SoxS is a thioredoxin-like protein associated with sulfur oxidation in the bacterium Paracoccus. The site studied here comprised two helical segments, the neighbouring strands and the C-terminal tail, and the binder was a nanobody of 116 residues. All structures and outcomes below were computed, and none was measured by experiment.

Target sequence: MLALAVSAVPVGSAARAPADGIAPRGLALVMVDRAGCSFCDAWRREILPGYGAHAIGRALPLAVVPIDGPWPDGLVLDRAPQITPSFLILRDRVEIARLEGYPGARHFWAALDDLILAARPRGTG

Starting nanobody: QVQLVESGGGLVRTGGSLRLSCAASGSISGILAVKWYRQAPGLQREWIATITLSGRVYYASSVEGRFTGSRENEETVYLYLNNLEPEDTAVYYCEVRLLVSGESYWGQGTQVTVSS

The two are predicted to dock like this:
Amino acid sequence: MLALAVSAVPVGSAARAPADGIAPRGLALVMVDRAGCSFCDAWRREILPGYGAHAIGRALPLAVVPIDGPWPDGLVLDRAPQITPSFLILRDRVEIARLEGYPGARHFWAALDDLILAARPRGTG
Amino acid sequence: QVQLVESGGGLVRTGGSLRLSCAASGSISGILAVKWYRQAPGLQREWIATITLSGRVYYASSVEGRFTGSRENEETVYLYLNNLEPEDTAVYYCEVRLLVSGESYWGQGTQVTVSS
């Protein structure tokens, strides 16, 4: 029937999400968590429900990664995260800024704003 | 590639108000921030405001309380200039920095002249 055996592979759909939730090109926010992390739980309660509606969240699609792995392939980080939660801003899977710790709902978005403002331009040596 | 147009400048009396706009055209996905600068003749270009991706605004002390920035949408920001003084006379510029590339683009500027 769908002799789309020819195209059973979903390559023809550009909308198919990567298995790890991080697009190979473009921007992302990675939230690094761990089970039993109270600040991670607070972030999930206070920020996550509105994340996709926020201007920053629309610009930075979200992925959640356990600190102990498995980590997605192909990420280039300045250093291994040591704190949960940590928030990694990626461009083309390369870290361009990082927020270590959750400063609370009142300050989270402003902290991201400031990190984004300070992020390295492409091509800076 | 990205083209920026400032507008809204003009001649206004002391105490008057103007609304400047910075509009981008072209490929502007991932605009990181819009910064406003001004340059009076013979002086260095002065940073006056930054409007962030989320719409927060930071001001230089020289304009805080008199100028108000806002983000209309992903392509347009405004700067409201209130209680203008002759010392505010300058060419006003916007700079856009793209998050995707990190590169900055500048507009051609719009003249603001404040008469006594």
């Amino acid at each position: 029937m769908l002799a789309l055996a020819v195209s059973a592979v979903p390559v023809g759909s550009a909308a198919r999400a990567p298995a790890d939730g991080i697009a190979p090109r473009g921007l992302a926010l990675v939230m690094v968590d761990r089970a039993g992390c109270s600040f991670c739980d607070a972030w999930r309660r206070e920020i996550l429900p509105g994340y996709g509606a926020h201007a920053i969240g629309r610009a930075l699609p979200l992925a959640v990664v356990p600190i102990d792995g498995p980590w997605p392939d192909g990420l280039v980080l300045d250093r291994a995260p040591q704190i949960t939660p940590s928030f990694l801003i990626l461009r083309d899977r390369v870290e361009i800024a990082r927020l270590e710790g959750y400063p609370g709902a009142r300050h989270f978005w402003a902290a991201l704003d400031d990190l984004i403002l300070a992020a390295r331009p492409r091509g800076t040596g | 590639q990205v083209q920026l147009v400032e507008s809204g400048g003009g001649l206004v009396r002391t105490g008057g108000s103007l609304r400047l706009s910075c509009a981008a055209s072209g490929s502007i996905s991932g605009i990181l921030a819009v910064k406003w600068y001004r340059q009076a003749p013979g002086l260095q270009r002065e940073w006056i405001a930054t409007i962030t991706l989320s719409g927060r605004v930071y001001y230089a002390s020289s304009v805080e309380g008199r100028f108000t920035g806002s983000r209309e949408n992903e392509e347009t920001v405004y700067l409201y200039l209130n209680n203008l003084e002759p010392e505010d006379t300058a060419v006003y510029y916007c700079e856009v920095r793209l998050l995707v590339s990190g590169e900055s683009y500048w507009g051609q500027g719009t003249q603001v002249t404040v008469s006594s």

Numbering is sequential along each chain and follows no antibody scheme. At the start, the binder's CDR2 lay against the helices: Thr52 and Ser54 hydrogen-bonded to target Asp113, Tyr58 bonded to target Asp114, and Leu53 rested on target Ile56. In CDR3, Arg97 bonded to the backbone of target Leu117 and Ala119, while Leu99 touched target Leu27.

The first candidate, S54T, pushed predicted binding sharply downward. Binder Ser54 had touched target Ile56 and bonded to Asp113 through both side chain and backbone, whereas the variant could not be placed reliably on the target. Threonine retains the hydroxyl, so its branch close to the backbone may have been the obstacle.

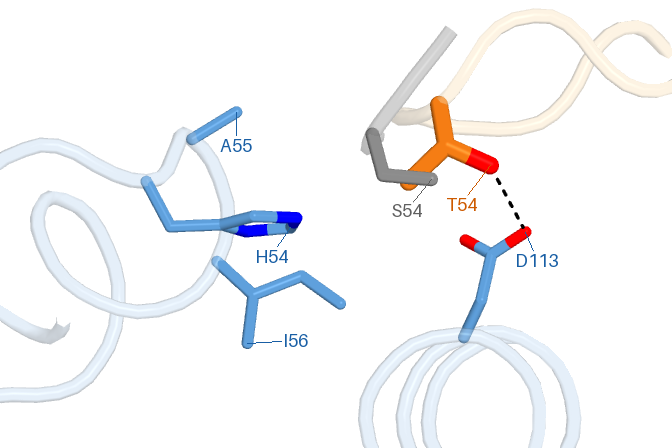
Binder edit S54T beside target His54, Ala55, Ile56 and Asp113, with the old side chain gray, the new one orange and target residues blue. These views use one predicted model apiece and draw its polar contacts as dashes; the text goes by what most predictions agree on, which may be fewer bonds.

After V100Q and E103F, the binder was predicted to hold the target about as tightly as the running best, which remained the starting design. Gln100 settled against target Leu27, which valine had only grazed, while neither glutamate nor phenylalanine at position 103 found a steady partner.

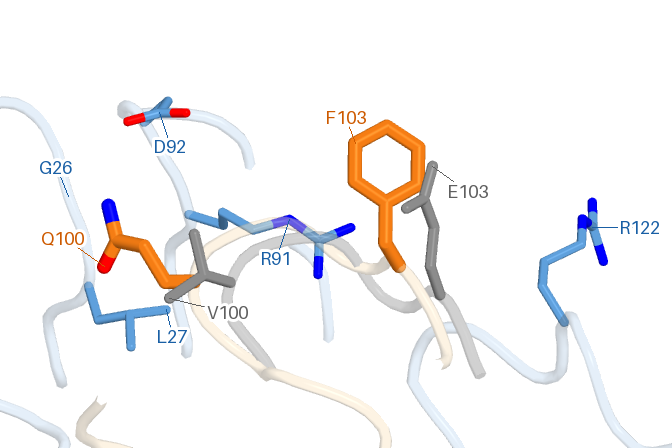
Binder edits V100Q and E103F, with target Leu27, Arg91 and Arg122.

In predicted binding, the candidate with S54L and V100Q was improved, and it became the running best. Leu54 gave up the serine hydroxyl but kept the backbone bond to target Asp113, and it packed against target His54, Ile56, Trp109 and Asp113. Nearby, binder Leu53 gained a backbone bond to Asp113, and binder Arg56 formed salt bridges with Asp113 and Asp114. Gln100 made only glancing contacts. Leucine covering a largely nonpolar patch was thus the likelier cause, although it was not tested alone.

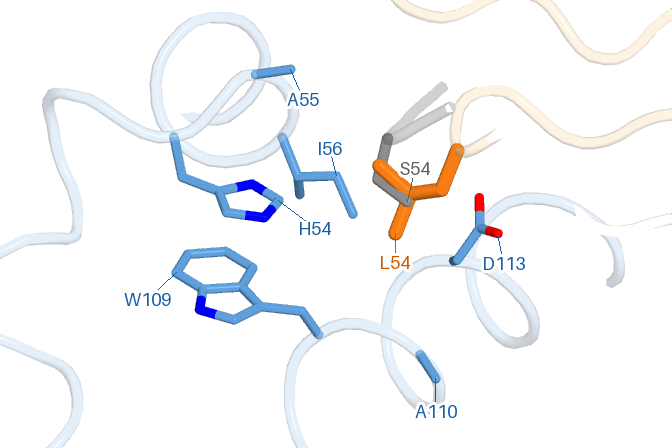
Binder edit S54L among target His54, Ile56, Trp109 and Asp113.

The G102R edit severely compromised predicted affinity. Binder Gly102 had paired backbone to backbone with target Arg122, and with arginine no dependable complex emerged. The loop may have needed glycine's small size or conformational freedom, or the new charge may have been repelled by the target's arginines.

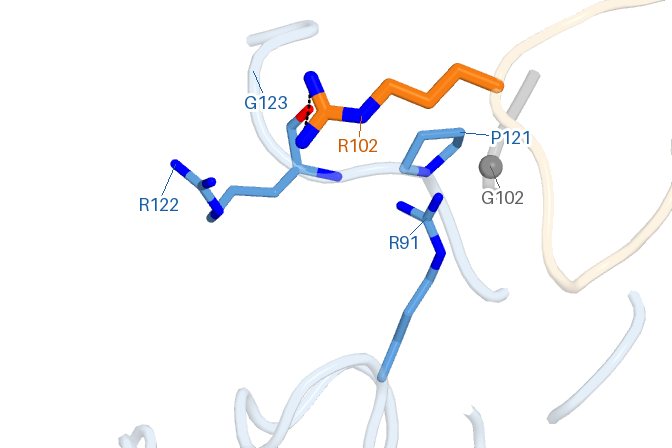
Binder edit G102R near target Arg91, Pro121, Arg122 and Gly123.

Carrying E103F, the modelled complex appeared more stable than the running best, and the edit was kept. Where glutamate had made no lasting contact, Phe103 lay along target Arg122, Gly123 and Gly125. Binder Ser104 gained backbone bonds to both glycines, and binder Tyr105 reached Gly125. Glycines leave the peptide backbone exposed, which plausibly suited a flat ring. The same edit had found no partner in the earlier candidate that still had Ser54, so its effect seemed to depend on the rest of the interface.

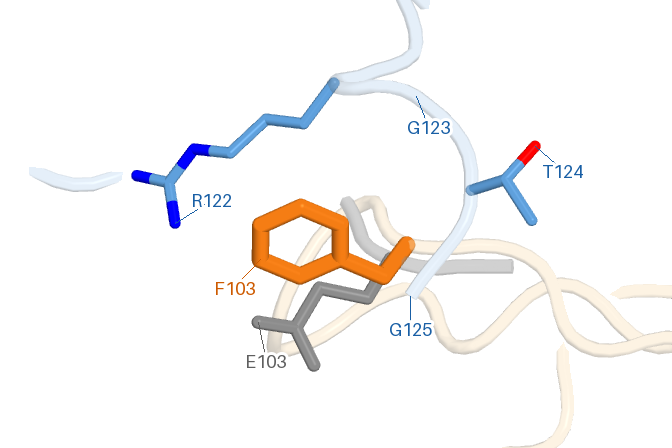
Binder edit E103F with target Arg122, Gly123, Thr124 and Gly125.

The next candidate, L53R, was a large predicted regression from the running best. Binder Leu53 had leaned on target Ile56 while its backbone bonded to Asp113, and the variant found no convincing orientation. A charged group was probably hard to accommodate against isoleucine, even with an aspartate nearby.

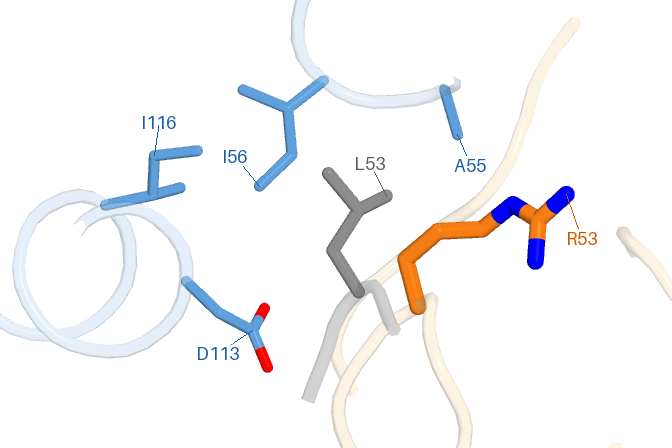
Binder edit L53R, overlaid on the earlier design's pose, with target Ile56, Asp113 and Ile116.

L99G drove predicted binding steeply downward. Binder Leu99 had covered target Leu27, and without that side chain the placement of the binder became uncertain. Lost hydrophobic contact and a more flexible CDR3 could both have contributed.

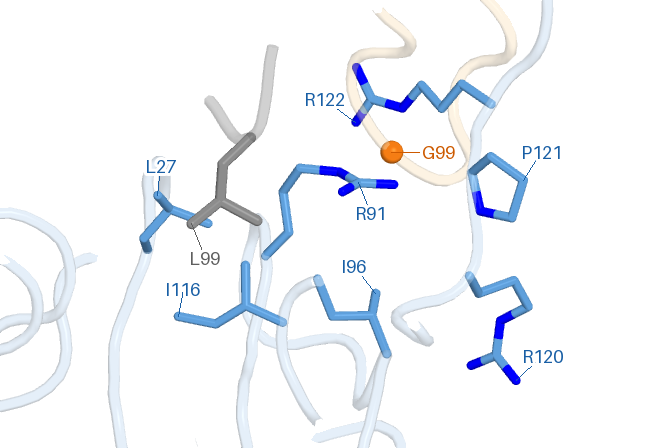
Binder edit L99G, overlaid on the earlier design's pose, with target Leu27, Arg91, Ile96 and Ile116.

After I31P and L53M, the binder was predicted to hold the target far more tightly than the running best did, and both edits were carried forward. Met53 preserved leucine's contacts and also reached target Ile116, as a longer, flexible nonpolar chain might. In CDR1, Pro31 brushed target Ala55, where isoleucine had made no steady contact. Binder Leu99 gained target Ile96, while binder Leu32 lost Ile116. Better packing by methionine and stiffening by proline were both plausible, and their shares could not be separated.

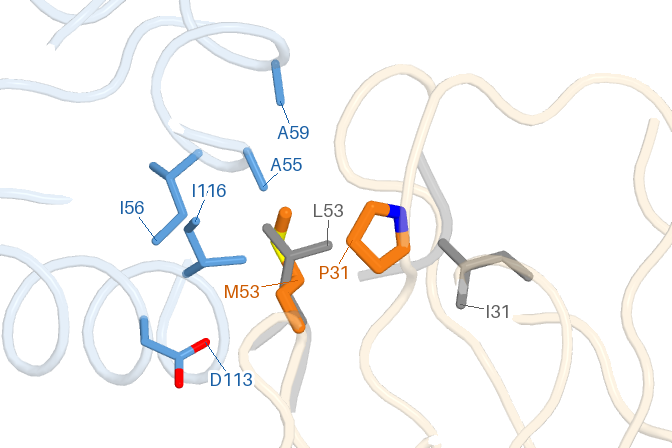
Binder edits L53M and I31P with target Ala55, Ile56, Asp113 and Ile116.

In modelled binding, the R97I variant was greatly impaired. Binder Arg97 had bonded to the backbone of target Ile116, Leu117 and Ala119 and touched Pro121, at a helix end where free carbonyls can accept hydrogen bonds. Isoleucine, shorter and lacking side-chain donors, kept none of these contacts. Binder Met53 also shifted from target Ile116 to Ala55, so the cost may have extended beyond the edited position.

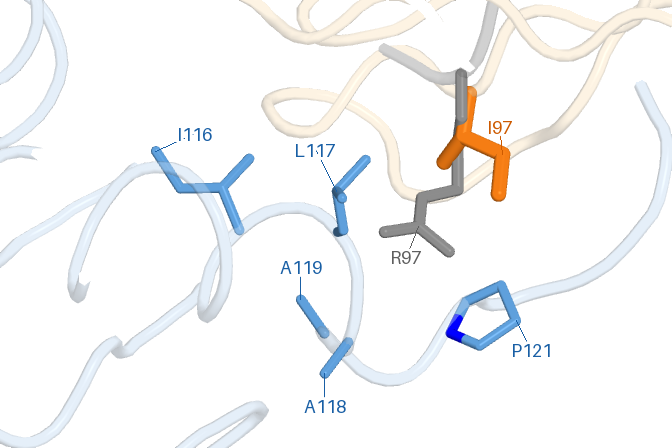
Binder edit R97I beside target Ile116, Leu117, Ala119 and Pro121.

The L54F edit heavily compromised computed affinity. Binder Leu54 had fitted among target His54, Ile56, Trp109 and Asp113, but phenylalanine yielded no trustworthy arrangement. The rigid ring was probably too large for the space, despite being suitably hydrophobic.

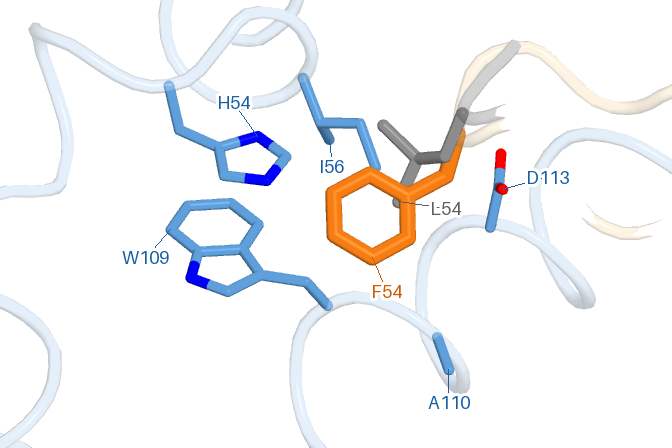
Binder edit L54F among target His54, Ile56, Trp109 and Asp113.

With Y58F and S104D, the modelled complex appeared much less stable than the running best. Lacking the hydroxyl, Phe58 lost both the bond to target Asp114 and the contact with Leu117. Asp104 merely skimmed target Gly123, where serine had made backbone bonds to Gly123 and Gly125. Binder Met53 and Arg97 also lost hold of target Ile116. Either edit could have accounted for the decline.

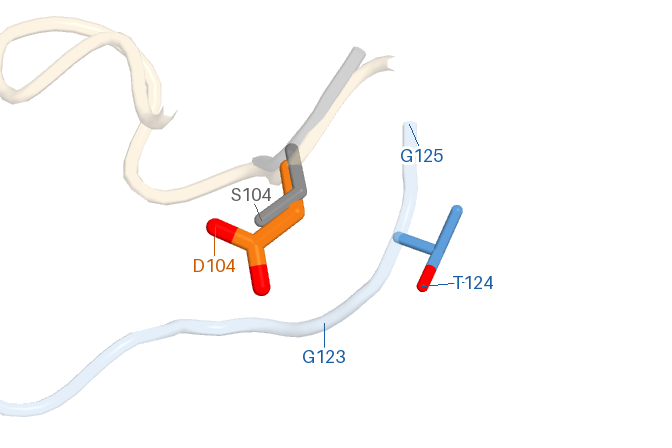
Binder edit S104D beside target Gly123, Thr124 and Gly125.

The candidate L54P marked a steep predicted regression from the running best. No credible complex was obtained, but the old contacts suggested a reason. Proline lacks the amide hydrogen needed for the backbone bond to target Asp113, and it could hardly match leucine's reach toward Trp109.

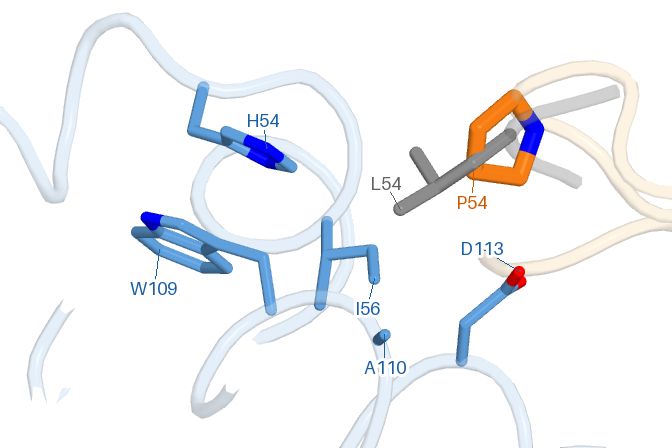
Binder edit L54P, overlaid on the earlier design's pose, with target Ile56, Trp109 and Asp113.

Together, Y58F and L99F pushed expected binding far downward. Phe99 kept leucine's contacts with target Leu27, Ile96 and Ile116 and added Leu60 and Ile89, but lost the backbone bond to Arg91. Phe58 again disengaged, and binder Leu54 lost target His54. Wider hydrophobic contact evidently did not offset these losses. Suspicion fell on Y58F, now common to two poorly faring candidates, though it was never isolated.

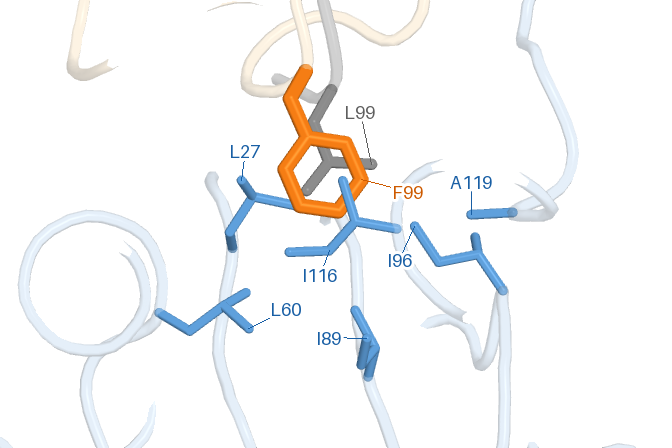
Binder edit L99F among target Leu27, Leu60, Ile89, Ile96 and Ile116.

After R97D and F103Y, the binder was expected to hold on about as tightly as the running best, and neither edit was adopted. Tyr103 lay along target Arg122 through Gly125 just as phenylalanine had, while Asp97 lost all of arginine's contacts. The contacts did not explain why that loss was tolerated here but not in R97I.

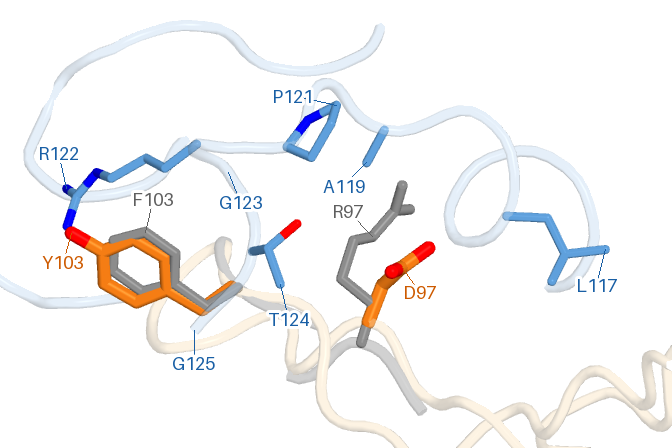
Binder edits F103Y and R97D with target Leu117, Ala119 and Pro121 through Gly125.

As for predicted binding, the variant with L99D and S101P was severely impaired. It had no well-defined position on the target. Aspartate would have put a charge among target Leu27, Ile96 and Ile116, and proline may have disrupted the backbone bond from binder Ser101 to target Arg122. Either might have sufficed.

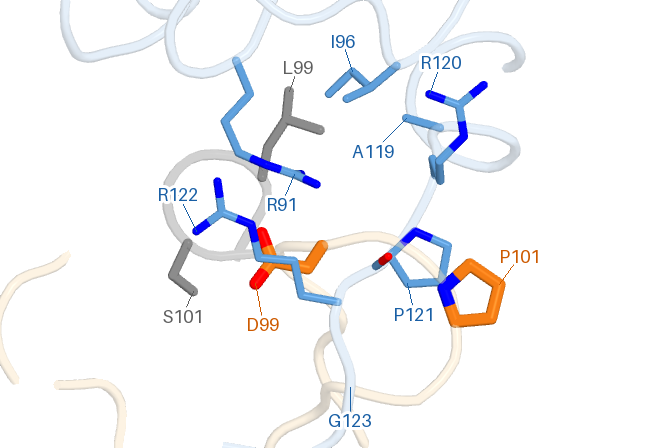
Binder edits L99D and S101P, overlaid on the earlier design's pose, with target Arg91, Ile96 and Arg122.

The best design overall carried I31P, L53M, S54L, V100Q and E103F. Its interface was modelled with confidence, and its predicted binding was far better than that of the starting nanobody.

Final sequence: QVQLVESGGGLVRTGGSLRLSCAASGSISGPLAVKWYRQAPGLQREWIATITMLGRVYYASSVEGRFTGSRENEETVYLYLNNLEPEDTAVYYCEVRLLQSGFSYWGQGTQVTVSS

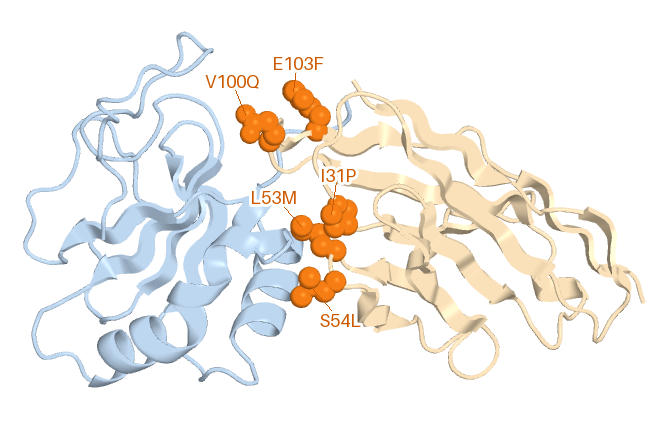
The final complex, with the target pale blue, the binder pale orange and side chains that differ from the start as orange spheres.

At the target's helices, the predictions favored flexible nonpolar side chains: binder Met53, introduced alongside Pro31, against Ile56 and Ile116, and binder Leu54 against Ile56 and Trp109. Around these, binder Thr52, Arg56, Tyr58 and the CDR2 backbone supplied polar partners for target Asp113 and Asp114. In CDR3, they favored Leu99 on the hydrophobic patch around target Leu27, and Gly102, an aromatic ring at 103 and Ser104 along the target's tail. Binder Arg97 suited the helix end, although one candidate managed without it. The predictions argued against arginine at binder positions 53 and 102, threonine, phenylalanine or proline at 54, isoleucine at 97 and glycine at 99. Less certainly, because the edits came in pairs, they discouraged removing the Tyr58 hydroxyl, enlarging or charging residue 99, and placing proline at 101 or aspartate at 104.